The target is a carbonic anhydrase from Bacillaceae.

Target sequence: MNSDERTKVLFLTEAEYQPECFSNYVNHINPEDIIILNSNGREVLHPFGEIMREIIITVYQEKIKEVYVVGDKGTDTSLLGQWTCPSVPQDKLETLEYLFKNCKPEFPGVNLREWLEGNKSATDYVQKNADTIRNHPLVPDDVVIRGFFINTGTEEKIEEMVF

Starting minibinder sequence: SRRLPRFARVEVRRMYLERVRRVFSSPENVRRWLEENMRRYPERAEVYRKFLELLDDAIRDGDEELLRILRMLIRSLLMDVVVEEYRRAQ

Backbone model:
Amino acid sequence: MNSDERTKVLFLTEAEYQPECFSNYVNHINPEDIIILNSNGREVLHPFGEIMREIIITVYQEKIKEVYVVGDKGTDTSLLGQWTCPSVPQDKLETLEYLFKNCKPEFPGVNLREWLEGNKSATDYVQKNADTIRNHPLVPDDVVIRGFFINTGTEEKIEEMVF
Amino acid sequence: SRRLPRFARVEVRRMYLERVRRVFSSPENVRRWLEENMRRYPERAEVYRKFLELLDDAIRDGDEELLRILRMLIRSLLMDVVVEEYRRAQ
């Protein structure tokens, strides 16, 4: 008998949180059954980027049946009009844009600039990333994708969406 | 351009993850994979040629951020190839 047959839940978060912050809102699941992947900011998931790769691996290795994408509305700030990607070679941007456009199987709607800049709001973080996970060809259909919002410092659920 | 049926997703996932492990084990293997697929898929040769040019530039210049971006895009391209191989085998 394998004692590791417990069902675990995966949380994709924009910042560092303790599992206890979520355990009372997810069918009172034990904190030890919560796996947190921290994107360290409002990452725009590329379907074949490193964070998406880690999500897929975790879903299969841990037999995940539920994935939550959590946005923190208390940290919404505007960075309007800023493009800060100093490590992208300027003389190669046109070629990268061409390749980015031609290597987006199944998930159109995000251009190179948007991907590099990240999501501008908690709402975009939740909606866009949950959609990318839901529609990913490697994510099983029986995995439930949910998004919901919390406030900075309270971890209270504000609102929930199902994808 | 269409979502894969459920049973195909399991097999495509297995093919993809094994291919990623083998191809991305070294920069030389990535280059070889690109060269092989440029010949195998002449209708997309411009895509493969541009990847090879940028990969060579990034390695020569030690441009780690460009390498990171290229690896992501090449993994996306590899997924396209795996899906096409699966569909042709059906």
């Amino acid at each position: 008998m394998n004692s590791d047959e417990r069902t675990k839940v995966l949380f994709l978060t924009e910042a560092e949180y303790q599992p206890e912050c979520f355990s009372n809102y997810v069918n009172h699941i034990n904190p030890e059954d919560i796996i947190i992947l921290n994107s360290n900011g409002r990452e725009v998931l590329h379907p074949f980027g490193e964070i998406m790769r880690e999500i897929i691996i975790t879903v299969y290795q841990e037999k995940i049946k539920e994935v939550y994408v959590v946005g923190d509305k208390g940290t919404d700030t505007s960075l309007l009009g800023q493009w800060t990607c100093p490590s992208v070679p300027q003389d190669k941007l046109e070629t990268l844009e061409y390749l980015f456009k031609n290597c987006k199987p199944e998930f159109p709607g995000v251009n190179l600039r948007e991907w590099l800049e990240g999501n501008k709001s908690a709402t975009d973080y939740v909606q866009k990333n949950a959609d990318t996970i839901r529609n990913h060809p490697l994510v099983p259909d029986d995995v439930v994708i949910r998004g919901f919002f919390i406030n900075t410092g309270t971890e209270e659920k504000i609102e929930e969406m199902v994808f | 351009s269409r979502r894969l049926p459920r049973f195909a997703r399991v097999e495509v996932r297995r093919m993809y993850l094994e291919r990623v492990r083998r191809v991305f084990s070294s920069p030389e293997n990535v280059r070889r994979w690109l060269e092989e697929n440029m010949r195998r898929y002449p209708e997309r040769a411009e895509v493969y040629r541009k990847f090879l040019e940028l990969l060579d530039d990034a390695i020569r210049d030690g441009d780690e951020e460009l390498l990171r971006i290229l690896r992501m895009l090449i993994r996306s391209l590899l997924m396209d190839v795996v899906v096409e191989e699966y569909r042709r085998a059906q």

Every structure and binding outcome here is computed, and none has been measured.

## Trial 1: positions 10 and 13

The binder's first helix takes two swaps: valine 10 to glutamate and arginine 13 to leucine. Val10 has no steady contact, while Arg13 rests on the target's Tyr60 and Leu138.

The predicted verdict is stabilizing for binding, and the pair becomes the running best. Glu10 now meets Tyr60, Leu13 covers Ile56 and Tyr60, and binder Leu17 reaches the target's Arg53 and Ile57. Leucine plausibly suits this nonpolar patch better than a charged residue, though neither swap is tested alone.

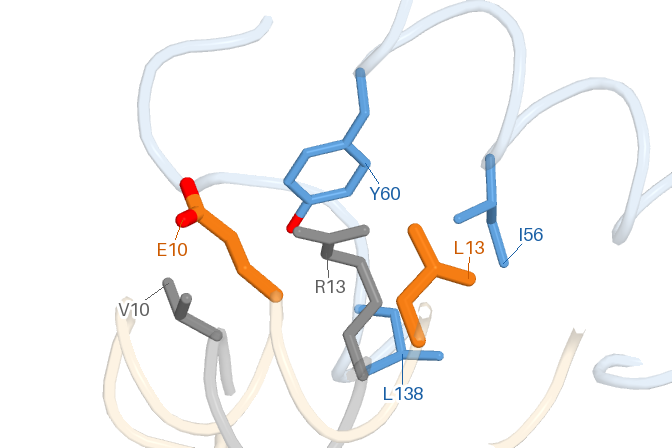
Arginine 13 to leucine and valine 10 to glutamate beside Ile56, Tyr60 and Leu138, with old side chains gray, new ones orange and target residues blue. Throughout, dashed lines are the polar contacts of just the one model drawn; the text goes by what most predictions agree on, which may be fewer bonds.

## Trial 2: positions 3 and 13

The swaps are arginine 3 to lysine and leucine 13 to lysine. From a binder loop, Arg3 hydrogen-bonds to the target backbone at Arg134, His136 and Val139 and pairs with Asp141. Leu13 lies against the target's Ile56 and Tyr60.

In summary, the model predicts a setback. Lys3 holds no steady contact, and Lys13 keeps the same partners but brings them a charge. Either change could be responsible.

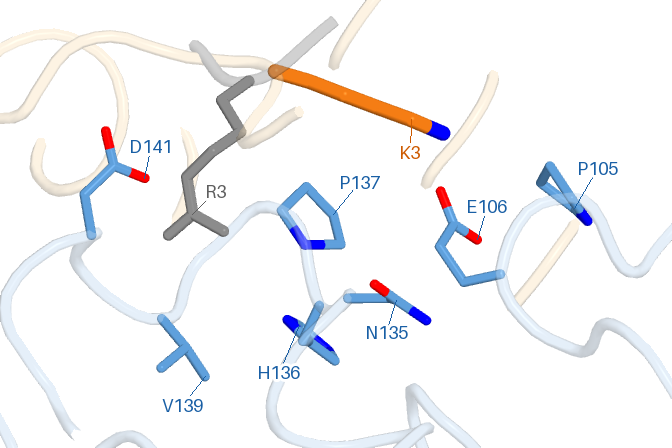
Arginine 3 to lysine, near the target's His136, Val139 and Asp141.

## Trial 3: position 73

In the binder's fourth helix, the swap is leucine 73 to isoleucine. Leu73 touches the target's Phe100 and Trp115.

This variant's computed binding is weaker than that of the running best. Ile73 keeps Trp115 but trades Phe100 for Leu99 and Cys103. The two side chains are isomers, so shape is the likely issue: isoleucine branches closer to the backbone.

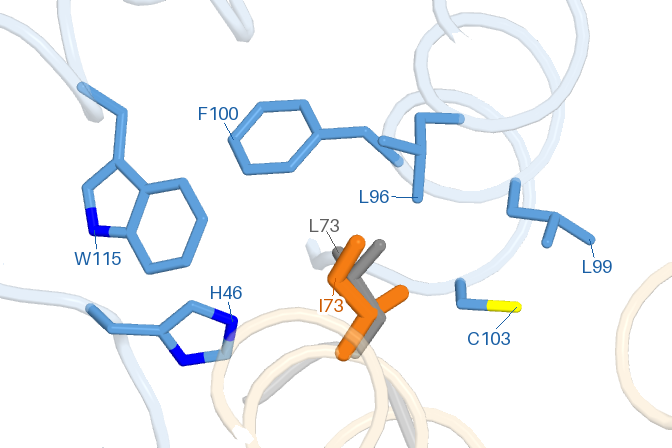
Leucine 73 to isoleucine, among the target's Leu99, Phe100, Cys103 and Trp115.

## Trial 4: position 69

The same helix receives isoleucine 69 to glutamine. Ile69 sits against the target's Trp115 and Leu116.

The change is predicted to destabilize binding. Gln69 retains only Trp115, and a polar amide is probably a poor match for this oily surface.

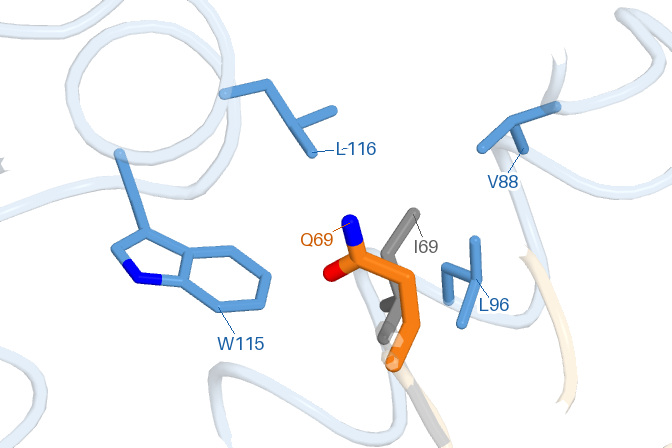
Isoleucine 69 to glutamine, beside the target's Trp115 and Leu116.

## Trial 5: position 9

The swap is arginine 9 to lysine, in the first helix. Arg9 leans on Pro137 and Leu138 in a target loop.

The prediction is an improvement, and Lys9 joins the running best. It keeps both contacts, hydrogen-bonds to the backbone of Pro137 and Val139, and forms a salt bridge with Asp141. Its compact amine seems to fit among these acceptors better than arginine's broad tip, even though binder Asp57 loses its salt bridge to the target's Lys92.

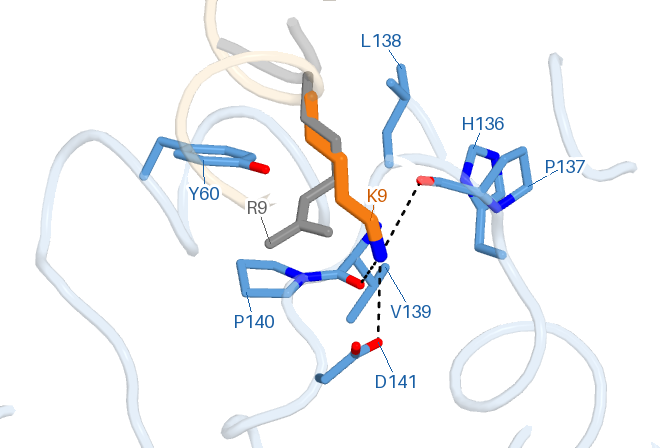
Arginine 9 to lysine, at the target's Pro137, Leu138, Val139 and Asp141.

## Trial 6: position 79

In the fourth helix, the swap is methionine 79 to phenylalanine. Met79 contacts the target's Phe48 and Leu138.

Modelled binding is stronger than that of the running best, so Phe79 is carried forward. It holds both partners and adds Pro137. A flat, rigid ring likely covers this nonpolar cluster more fully than a flexible chain.

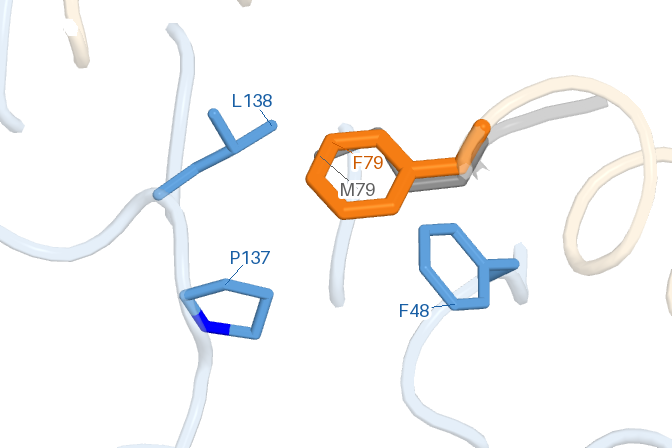
Methionine 79 to phenylalanine, with the target's Phe48, Pro137 and Leu138.

## Trial 7: positions 75 and 79

This trial combines arginine 75 to glutamine with phenylalanine 79 to isoleucine. Arg75 pairs with the target's Glu50 and hydrogen-bonds to the Phe48 backbone. Phe79 spans the target's Phe48, Pro137 and Leu138.

The computed verdict is destabilizing. Gln75 gives up the salt bridge, instead touching Phe48 and hydrogen-bonding to the target's Arg53, while Ile79 reaches only Phe48. Reduced nonpolar coverage is a plausible cause, but the two effects are not separated.

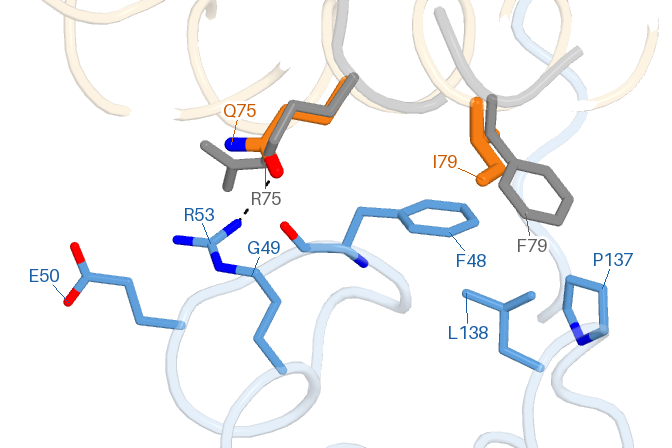
Phenylalanine 79 to isoleucine and arginine 75 to glutamine, near the target's Phe48, Glu50, Arg53, Pro137 and Leu138.

## Trial 8: positions 2 and 9

The swaps are arginine 2 to isoleucine and lysine 9 to glutamate. Arg2 touches the target's Pro105 and pairs with Glu106. Lys9 engages the target loop from Pro137 to Asp141.

Together they amount to a large predicted setback. Neither new residue finds a steady partner, and the binder shifts on the target. Charge reversal at position 9 is the leading suspect, since backbone carbonyls and Asp141 would repel glutamate, though Ile2 may contribute.

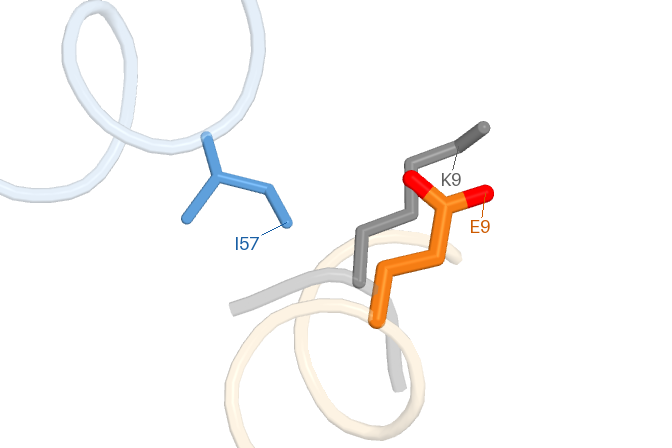
Lysine 9 to glutamate, with the old binder laid onto the new pose and the target's Ile57 drawn.

## Trial 9: positions 2 and 47

Arginine 2 to tyrosine accompanies valine 47 to tryptophan. Arg2 meets the target's Pro105 and Glu106, and Val47, in the binder's third helix, touches the target's Tyr98.

Predicted binding is on par with the running best, which stands. Tyr2 lies against the target's Glu106 and Pro137, while Trp47 hydrogen-bonds to Tyr98 and extends to Asn102 and Cys103. Losses elsewhere, including the salt bridge from binder Lys9 to Asp141, may offset these gains.

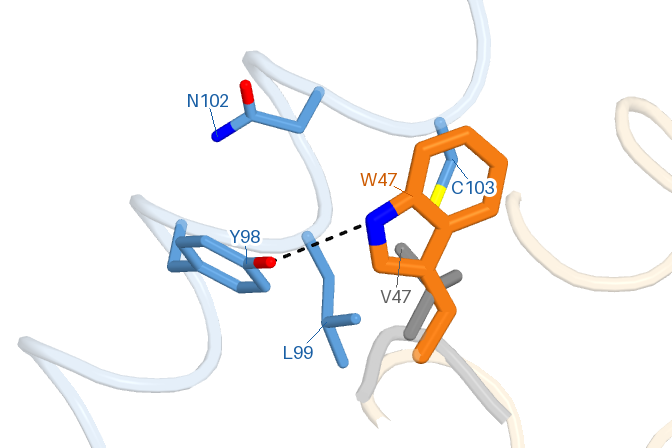
Valine 47 to tryptophan, beside the target's Tyr98, Asn102 and Cys103.

## Trial 10: positions 6 and 72

The swaps are arginine 6 to glutamate and methionine 72 to threonine. In the first helix, Arg6 touches the target's Pro140 and pairs with Asp142. In the fourth, Met72 contacts the target's His46, Gly49 and Trp115.

The pair is predicted to stabilize binding and enters the running best. Glu6 rests on Pro140 and Asp141 and hydrogen-bonds to the Asp141 backbone, while Thr72 keeps His46 and Trp115. Binder Leu4, Leu17 and Ile69 also gain contacts. Better overall seating may outweigh placing Glu6 near two aspartates, but neither swap can claim the credit.

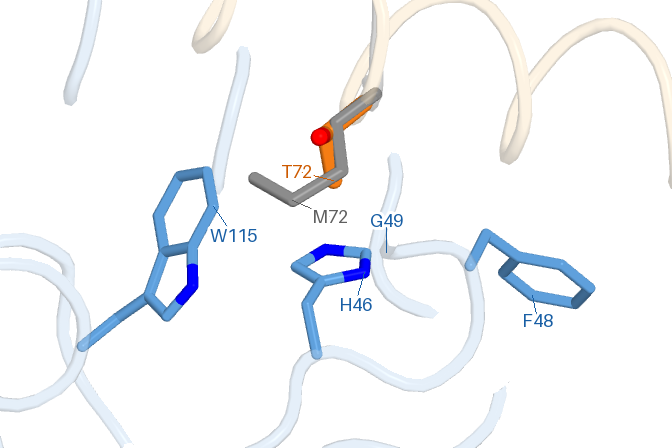
Methionine 72 to threonine, near the target's His46, Gly49 and Trp115.

## Trial 11: position 10

The swap is glutamate 10 to proline. Glu10 lies against the target's Tyr60.

The model reports a large setback. Pro10 has no steady contact, the binder shifts, and its Arg2, Leu4 and Glu6 lose contacts with the target. Proline lacks a backbone hydrogen-bond donor and probably distorts the first helix.

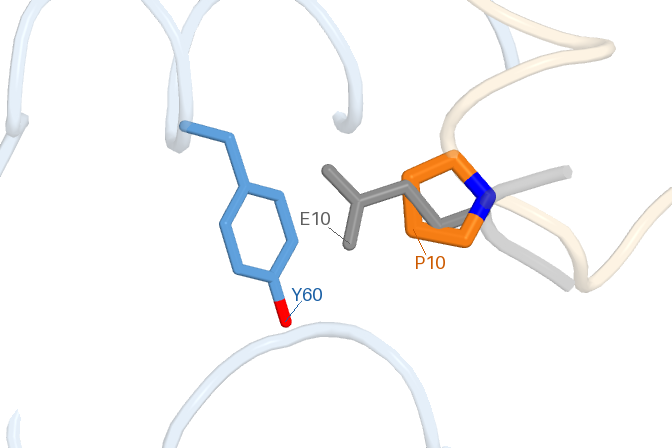
Glutamate 10 to proline, beside the target's Tyr60.

## Trial 12: position 68

The fourth helix takes arginine 68 to glutamine. Arg68 has no lasting contact with the target.

Computed binding matches that of the running best, and the swap is not kept. Gln68 is equally unengaged, which suggests this side chain contributes little to the interface.

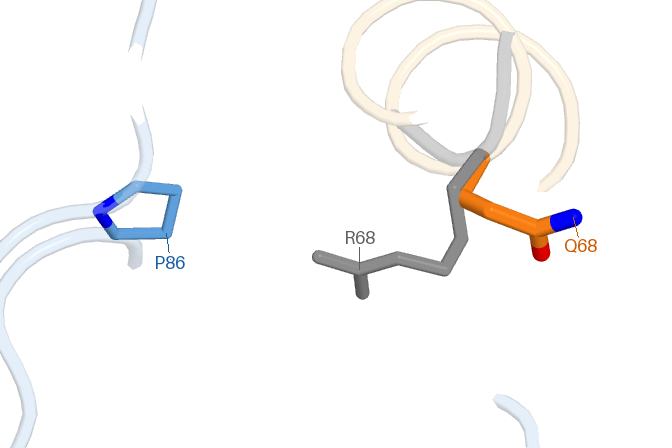
Arginine 68 to glutamine, with the target's Pro86.

## Trial 13: positions 9 and 79

Lysine 9 to leucine comes with phenylalanine 79 to tyrosine. Both old residues touch the target's Pro137 and Leu138. Lys9 also bonds to its Val139 backbone and Asp141, and Phe79 meets its Phe48.

The predicted verdict is strongly destabilizing. The binder shifts, leaving Leu9 with only Leu138 and Tyr79 against the target's Arg53. Leucine cannot make lysine's polar bonds, and tyrosine's hydroxyl may fit the nonpolar cluster poorly, so either could dislodge the binder.

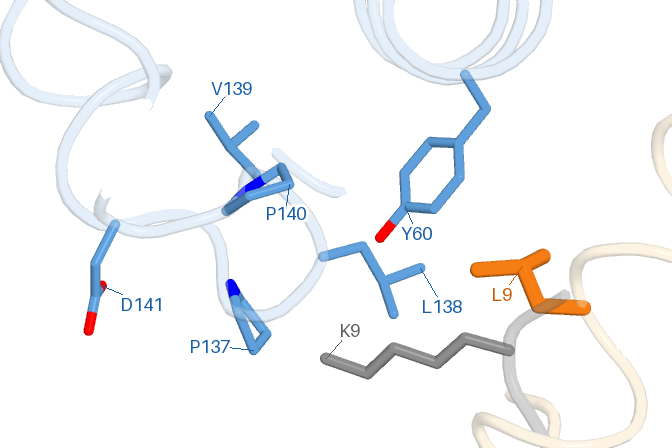
Lysine 9 to leucine, at the target's Pro137, Leu138, Val139 and Asp141.

## Trial 14: position 6

The swap is glutamate 6 to aspartate. Glu6 touches the target's Pro140 and Asp141 and hydrogen-bonds to the Asp141 backbone.

The prediction is a neutral change, so Glu6 stays. Asp6 reproduces these contacts, suggesting that either length of acidic side chain fits.

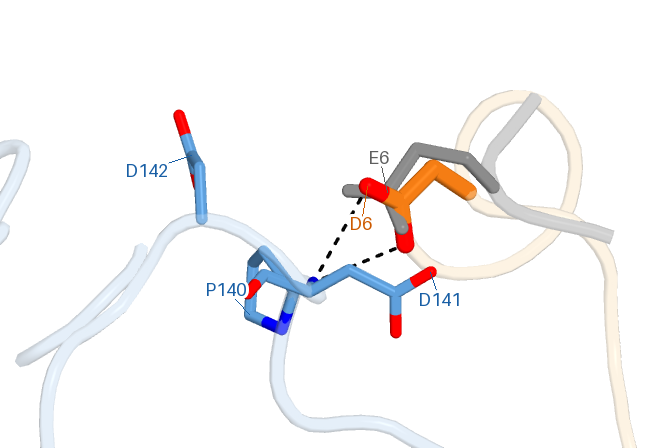
Glutamate 6 to aspartate, near the target's Pro140, Asp141 and Asp142.

## Trial 15: positions 51 and 75

The swaps are phenylalanine 51 to leucine and arginine 75 to serine. In the third helix, Phe51 contacts the target's Leu99 and Cys103. Arg75 pairs with the target's Glu50.

Modelled binding is level with the running best, and neither swap is kept. Leu51 retains Leu99, while Ser75 touches the target's Phe48. The Glu50 salt bridge appears dispensable, which hints that Ile79 was the costlier swap in trial 7.

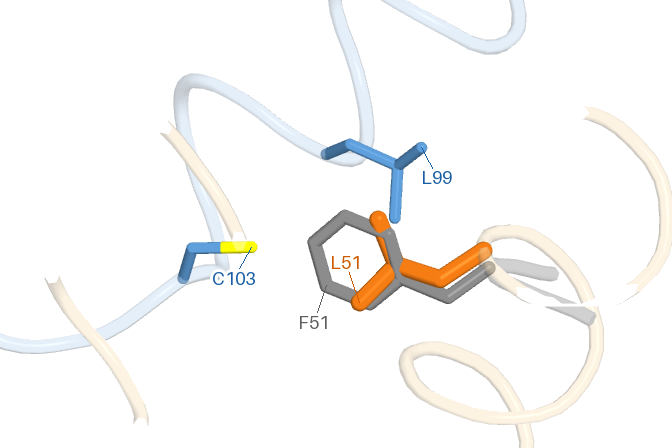
Phenylalanine 51 to leucine, beside the target's Leu99 and Cys103.

## The best design

The best design comes from trial 10 and carries Glu6, Lys9, Glu10, Leu13, Thr72 and Phe79. Its predicted binding is far better than at the start, with a confidently modelled interface.

Final sequence: SRRLPEFAKEEVLRMYLERVRRVFSSPENVRRWLEENMRRYPERAEVYRKFLELLDDAIRDGDEELLRILRTLIRSLLFDVVVEEYRRAQ

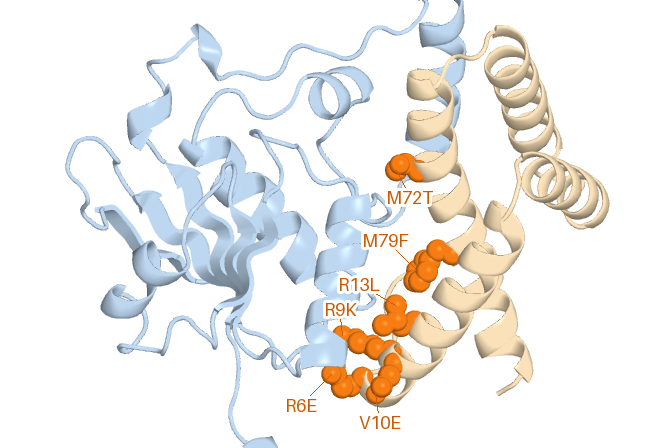
The whole final complex, with the target pale blue, the binder pale orange and side chains that differ from the start as orange spheres.

## What the target wants

The predictions favor a broad nonpolar interface with a well-placed positive charge. Binder position 9 does best as lysine, reaching the target's loop backbone and Asp141. Position 79 does best as phenylalanine, across the target's Phe48, Pro137 and Leu138. The target's Phe100, Trp115 and Leu116 favor isoleucine at binder position 69 and leucine at 73, and its Ile56 and Tyr60 appear to suit leucine at 13. The binder's third helix adds contacts from Lys92 to Cys103 on the target, though it is only lightly tested.

Binder positions 2, 47, 51, 68 and 75 look more tolerant, and position 6 accepts either acid. The predictions argue against proline at 10, glutamine at 69, isoleucine at 73 and, on evidence from paired swaps, an acidic or nonpolar residue at 9. Extra contacts alone do not guarantee better predicted binding.